Designing a small binder for an archaeal ThiS family protein

Target, the ThiS family protein: MKIRVKLIPQNTYQEINIKKGSTVIDLLRTIHRTPDSVIVLKNKTPLPVDDIILDNQELSIIQVASGG

Starting binder: GVDTDFKVDPEGMVETGPGMYVATVVVEDENGVEYLIVAVYADRRLTVIVPDEEDESNLKEVVVDGVSEGDTFRITITPDYENGDFTVEVVQLN

Structure prediction before any mutation:
Amino acid sequence: MKIRVKLIPQNTYQEINIKKGSTVIDLLRTIHRTPDSVIVLKNKTPLPVDDIILDNQELSIIQVASGG
Amino acid sequence: GVDTDFKVDPEGMVETGPGMYVATVVVEDENGVEYLIVAVYADRRLTVIVPDEEDESNLKEVVVDGVSEGDTFRITITPDYENGDFTVEVVQLN
Repeated sequence: MKIRVKLIPQNTYQEINIKKGSTVIDLLRTIHRTPDSVIVLKNKTPLPVDDIILDNQELSIIQVASGG
Repeated sequence: GVDTDFKVDPEGMVETGPGMYVATVVVEDENGVEYLIVAVYADRRLTVIVPDEEDESNLKEVVVDGVSEGDTFRITITPDYENGDFTVEVVQLN
């Protein structure tokens, strides 16, 4: 299945192919991010890492400022 | 401008990683401009992030250290329409 991901503040878009039933953490692993470094949003709502991703979903991923 | 009061309450926030809690608030100013406020609480630090949806390199970020559960804050967004910009202030209430 295919999803669109917007990376913030990088302002880049990616289309990502993942298996059906993949979770937010599976997505983060695919794009080489850790849960403690990003915030994943769907329609301005944060998603827990165990949430299941839907086909043709659009997500925003906000990079949390790295250690001070 | 527009303000909103925010209480650090992990049980009402989404755990997006070990010990990391996130809440979002959508506010509108008096001209109907929407702002997404992203509040991140981890390691006794509150990070308030407001993306600029028209120029995402202009993301506003305010960091407050020494934050405990139950602490309350006023988050104020002040538009600057002349420059197509805005400012974010975070003031602790308790």

All structures and binding effects described here are computed, not measured.

1. If the starting binder, our first template, is given tryptophan in place of Val14, binding is predicted to be poorer. Valine packs against the target's Pro46 and Pro48, and tryptophan meets the same two prolines. The bulky ring finds no new partner, though the contacts alone do not explain the loss.

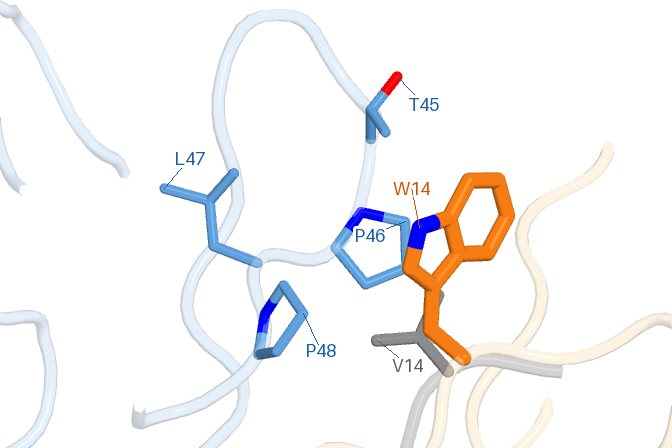
Tryptophan in place of Val14 near target Pro46 and Pro48, with the old side chain gray, the new one orange and target residues blue. Dashes in these pictures mark polar contacts in a single prediction; a bond that most other predictions lack is treated as absent in the text.

2. With threonine in place of Gly17, the binder is expected to bind better. Glycine only grazes the target's Pro35, whereas threonine rests against Pro35 and Asp36. Next door, binder Thr16 gains contact with target Leu47 and a backbone-to-backbone hydrogen bond with target Val49, while binder Glu61 reaches target Ala65. Threonine suits β-strands, so it may steady this strand as well as add surface. This candidate becomes the template.

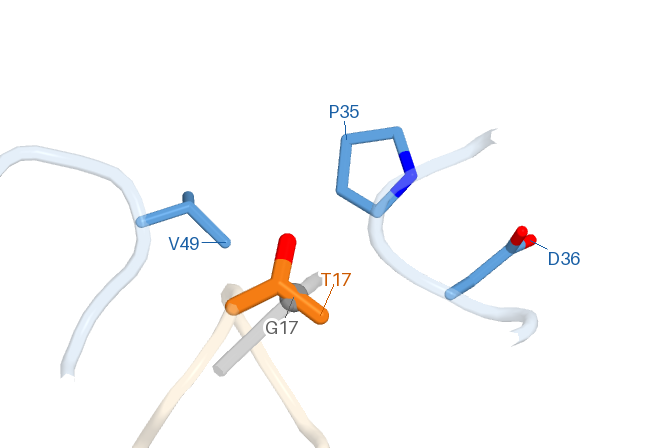
Threonine in place of Gly17, with target Pro35, Asp36 and Val49.

3. Introducing valine in place of Thr16 leaves predicted affinity about the same. Both residues pack on target Leu47 and hydrogen-bond to target Val49 through the backbone, which needs no side-chain hydroxyl. Binder Thr17 loses target Asp36, and binder Glu56 loses target Ile8, without evident cost. The template stays.

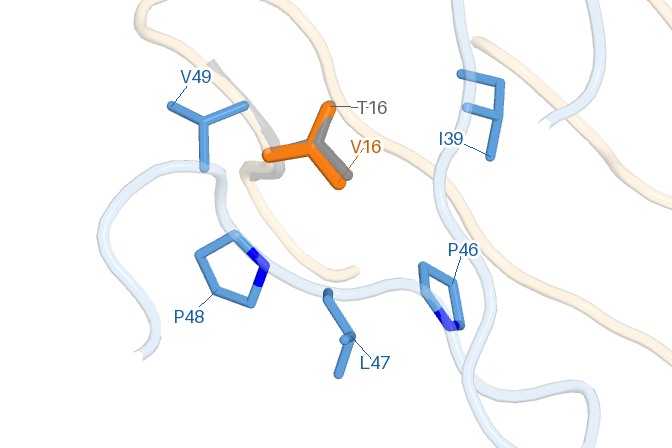
Valine in place of Thr16, with target Leu47 and Val49.

4. If proline goes in place of Val14, modelled binding is poorer. Valine's contacts with target Pro46 and Pro48 dwindle to a brush with Pro46. Binder Thr16 picks up Pro48, but binder Thr17 and Met20 lose target Asp36 and Ile39, respectively. Proline lacks a backbone NH and probably distorts the strand.

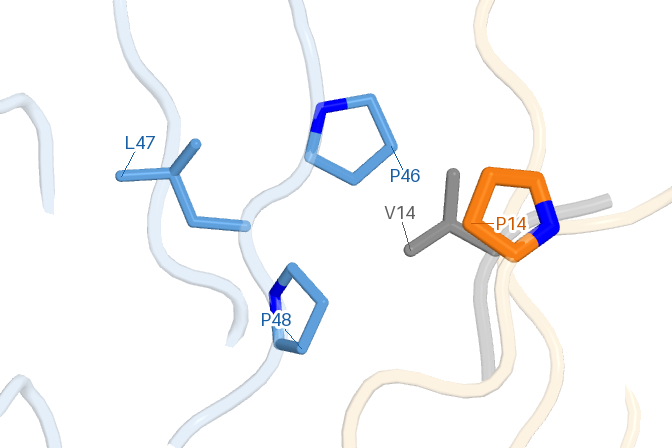
Proline in place of Val14, with target Pro46 and Pro48.

5. With phenylalanine in place of Val14, the binder is predicted to bind worse. The ring lies against target Thr45 and Pro46, giving up Pro48. Alongside the tryptophan and proline results, this suggests that the site suits a compact, strand-friendly side chain, so valine remains.

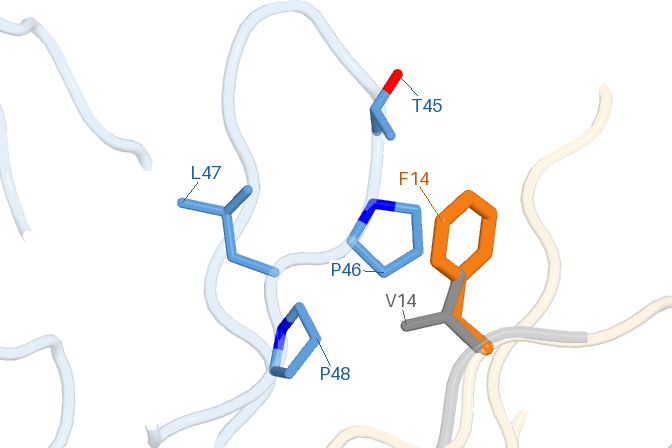
Phenylalanine in place of Val14, with target Thr45, Pro46 and Pro48.

6. Introducing threonine in place of Ser57 keeps computed affinity roughly level. This loop serine only skims target Pro9, and threonine skims Pro9 and Asn11. An extra methyl group at the rim probably buries too little surface to matter, and the template is unchanged.

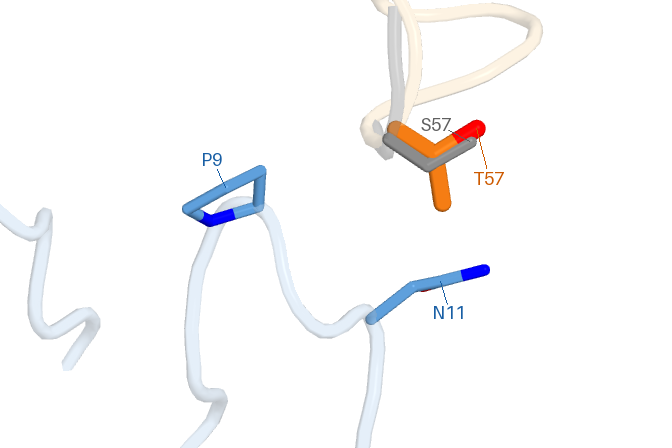
Threonine in place of Ser57, with target Pro9 and Asn11.

7. If valine in place of Thr16 is combined with threonine in place of Ser57, predicted binding is comparable. Val16 preserves the contacts with target Leu47 and Val49. Thr57 now settles against target Asn11 instead of grazing Pro9, while binder Thr17 loses target Asp36. Neutral separately and together, neither substitution is kept.

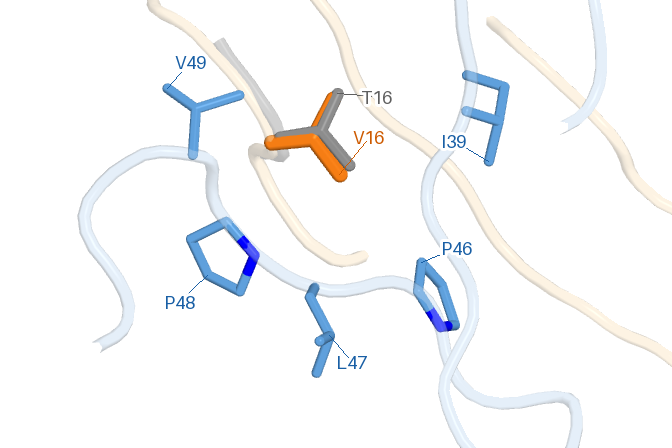
Valine in place of Thr16, with target Pro46, Leu47, Pro48 and Val49.

8. With methionine in place of Val22 and valine in place of Pro51, the binder is expected to bind about the same. Methionine covers target Ile39 and Pro46, as valine does. Position 51 stays marginal, adding a faint touch of target Ile8 to that of Ile62. Other contacts shuffle: binder Thr17, for example, trades target Pro35 and Asp36 for Val49. The two effects cannot be separated, and the template stays.

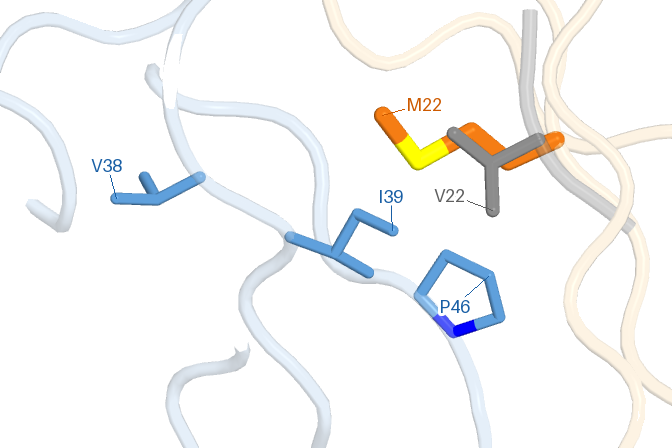
Methionine in place of Val22, with target Val38, Ile39 and Pro46.

9. Introducing valine in place of Glu61 makes little difference to predicted affinity. Glutamate packs on target Ala65 and hydrogen-bonds to its backbone, whereas valine makes no lasting contact. The bond may be worth little because water can satisfy the same groups. The template keeps glutamate.

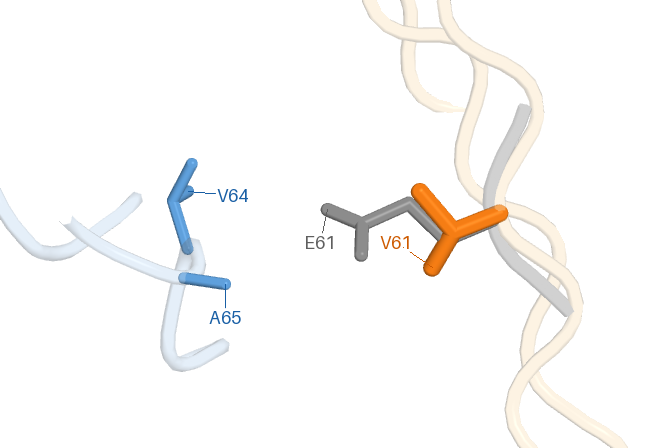
Valine in place of Glu61, with target Val64 and Ala65.

10. If the binder carries valine in place of Ile49, computed binding is comparable. Isoleucine packs against target Ile62, which the shorter valine hardly reaches. Binder Thr17, Met20 and Glu56 also lose packing with target Asp36, Ile39 and Lys6, respectively. The contacts do not explain why this costs so little, and the substitution is not kept.

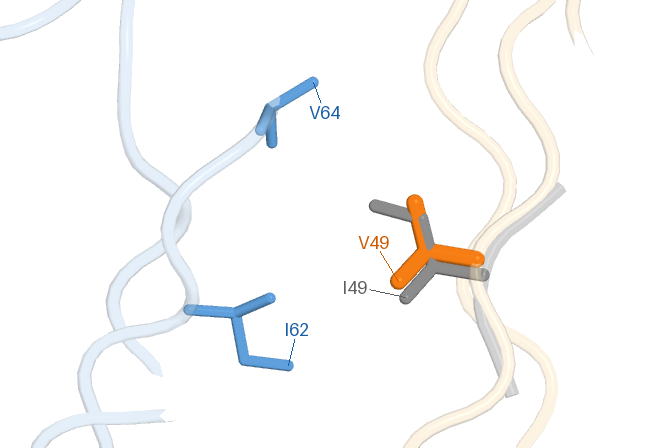
Valine in place of Ile49, with target Ile62 and Val64.

11. With tyrosine in place of Thr17 and leucine in place of Glu56, the binder is predicted to bind better. Tyrosine meets target Pro35 and Asp36, as threonine does, but offers a broad ring. Leucine gives up glutamate's salt bridge with target Lys6, keeps packing on Lys6 and Ile8, and adds Asn11. Nonpolar side chains can suit proline, isoleucine and lysine's hydrocarbon stem, so either substitution could be responsible. Both enter the template.

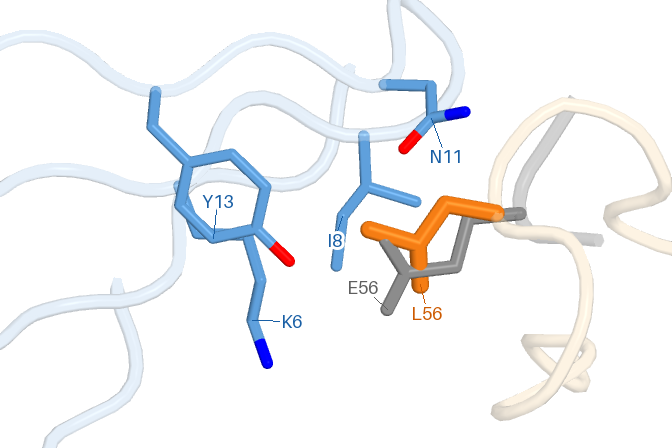
Leucine in place of Glu56, with target Lys6, Ile8, Asn11 and Tyr13.

12. Introducing phenylalanine in place of Leu36 leaves modelled affinity about level. Leucine lies against target Lys44, and the ring reaches Leu41 as well. However, binder Glu34 loses its salt bridge with Lys44, so gain and loss may cancel. Leucine stays.

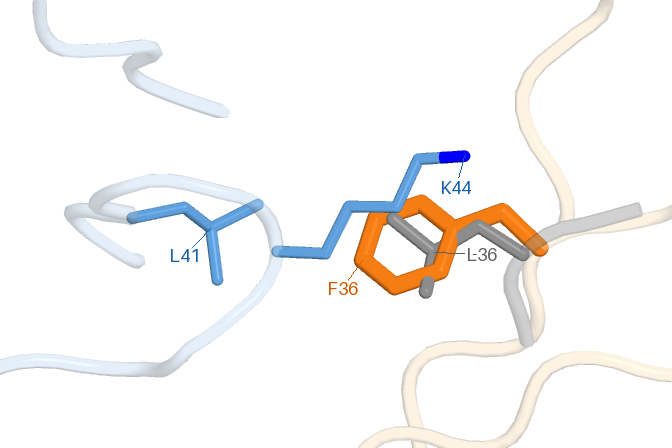
Phenylalanine in place of Leu36, with target Leu41 and Lys44.

13. If histidine stands in place of Ala42, binding is expected to be comparable. Neither side chain makes sustained contact with the target, which probably explains the indifference. The template is unchanged.

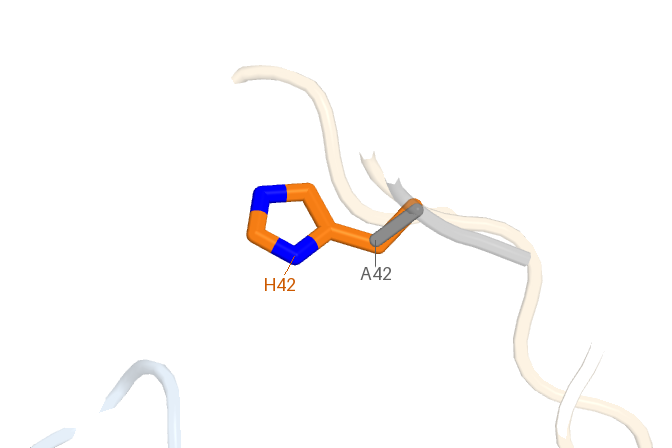
Histidine in place of Ala42, with no target residue close enough to be drawn.

14. With alanine in place of Glu61, the binder is predicted to bind much as before. The hydrogen bond and packing with target Ala65 vanish, as they do with valine. Glutamate remains, but these two candidates suggest that a contact can be present yet contribute little.

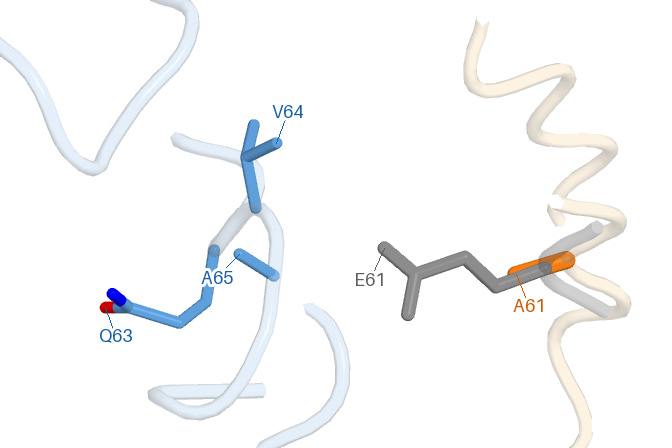
Alanine in place of Glu61, with target Gln63, Val64 and Ala65.

15. Introducing valine in place of Thr16, now beside Tyr17, again leaves computed affinity about the same. Valine retains target Leu47 and the backbone bond to target Val49, and adds packing on Pro46 and Pro48. More contacts need not mean tighter predicted binding, and threonine stays.

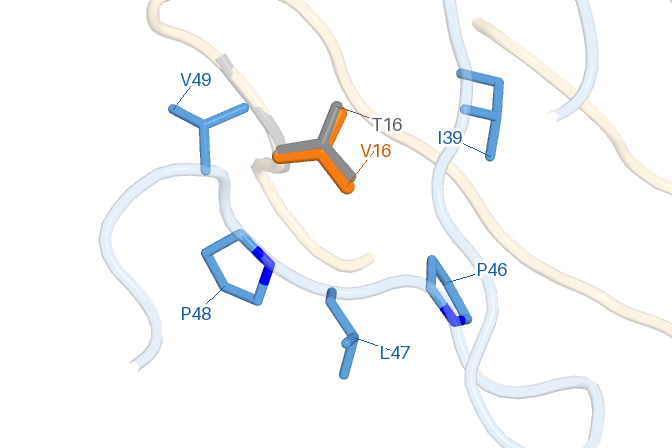
Valine in place of Thr16, with target Pro46, Leu47, Pro48 and Val49.

16. If the binder has leucine in place of Ile49, predicted binding is better. Isoleucine packs on target Ile62, while leucine only brushes Ile62, Gln63 and Val64. The gain may be indirect, since binder Leu59 now packs on target Ile8 and Ile62. Perhaps leucine's different branching lets that loop settle in a way that isoleucine and valine do not. This candidate becomes the template.

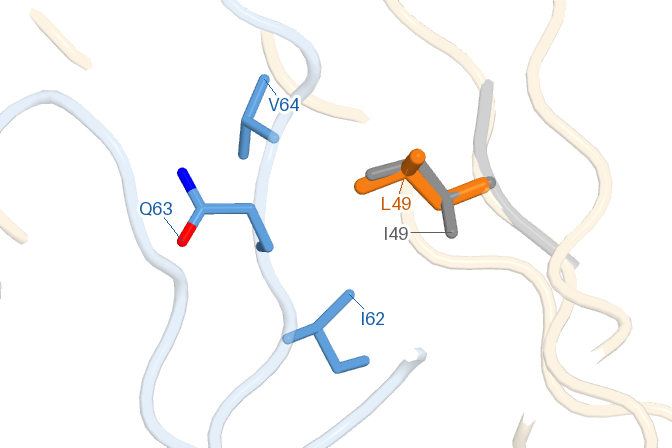
Leucine in place of Ile49, with target Ile62, Gln63 and Val64.

17. With methionine in place of Pro51, the binder is expected to bind worse. A faint contact with target Ile8 gives way to one with Ile62. Binder Leu56 loses target Asn11, binder Leu59 loses Ile8, and the salt bridge to target Lys44 passes from binder Glu34 to Glu53. The long, flexible side chain may unsettle the loop, whereas compact valine is tolerated in candidate 8, albeit with a second substitution and an earlier template. Proline stays.

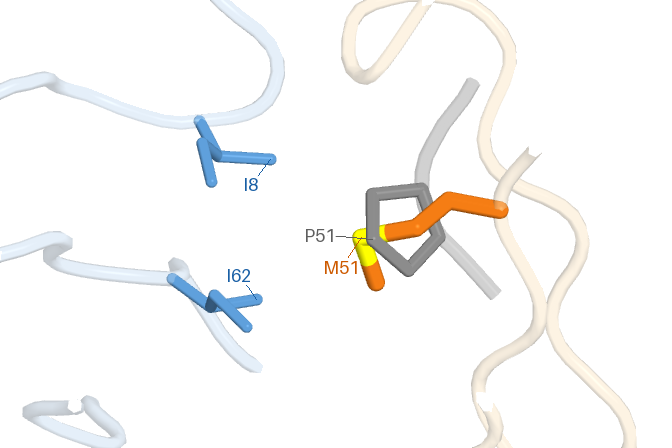
Methionine in place of Pro51, with target Ile8 and Ile62.

18. Introducing glutamine in place of Leu59 lowers predicted affinity. Leucine nestles against target Ile8, Pro9 and Ile62, while glutamine only grazes these and Gln63. A polar amide is probably a poor match for this hydrophobic patch, so leucine is retained.

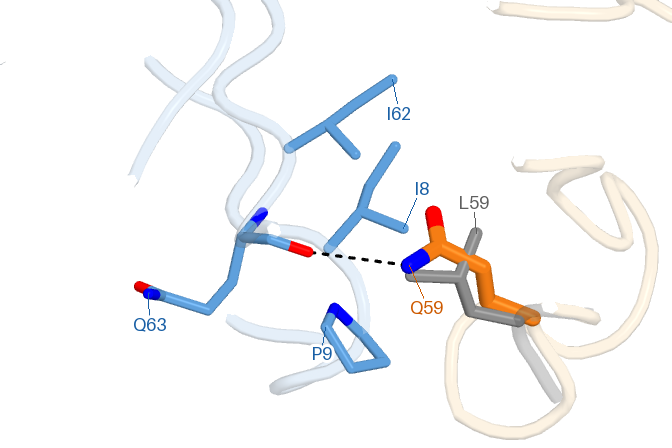
Glutamine in place of Leu59, with target Ile8, Pro9, Ile62 and Gln63.

The best design overall is candidate 16, with tyrosine in place of Gly17, leucine in place of Ile49 and leucine in place of Glu56. It is predicted to bind far better than the starting binder, and its interface is modelled with confidence.

Final binder: GVDTDFKVDPEGMVETYPGMYVATVVVEDENGVEYLIVAVYADRRLTVLVPDEEDLSNLKEVVVDGVSEGDTFRITITPDYENGDFTVEVVQLN

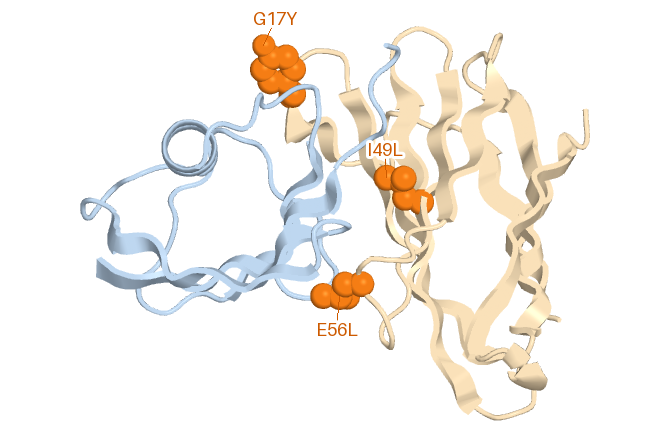
The final complex, with the target pale blue, the binder pale orange and side chains that differ from the start as orange spheres.

For this target, the predictions favor close, largely nonpolar packing in two regions. In the first, the binder's strands need compact valine at 14 against target Pro46 and Pro48, threonine or valine at 16 with its backbone bonded to target Val49, and a side chain such as threonine or tyrosine at 17 against target Pro35 and Asp36. Binder Met20, Val22 and Val40 cover target Ile39, while binder Thr24, Val26, Glu34 and Leu36 meet target Lys44, though most of these are not tested individually.

In the second region, the predictions favor leucine at binder position 59 against target Ile8, Pro9 and Ile62, apparently helped by leucine at 49. Leucine at 56, beside target Lys6, Ile8 and Asn11, is supported only jointly with Tyr17. The substitutions tried at binder positions 36, 42, 57 and 61 make little predicted difference. Those to avoid are aromatic rings or proline at 14, methionine at 51 and polar glutamine at 59.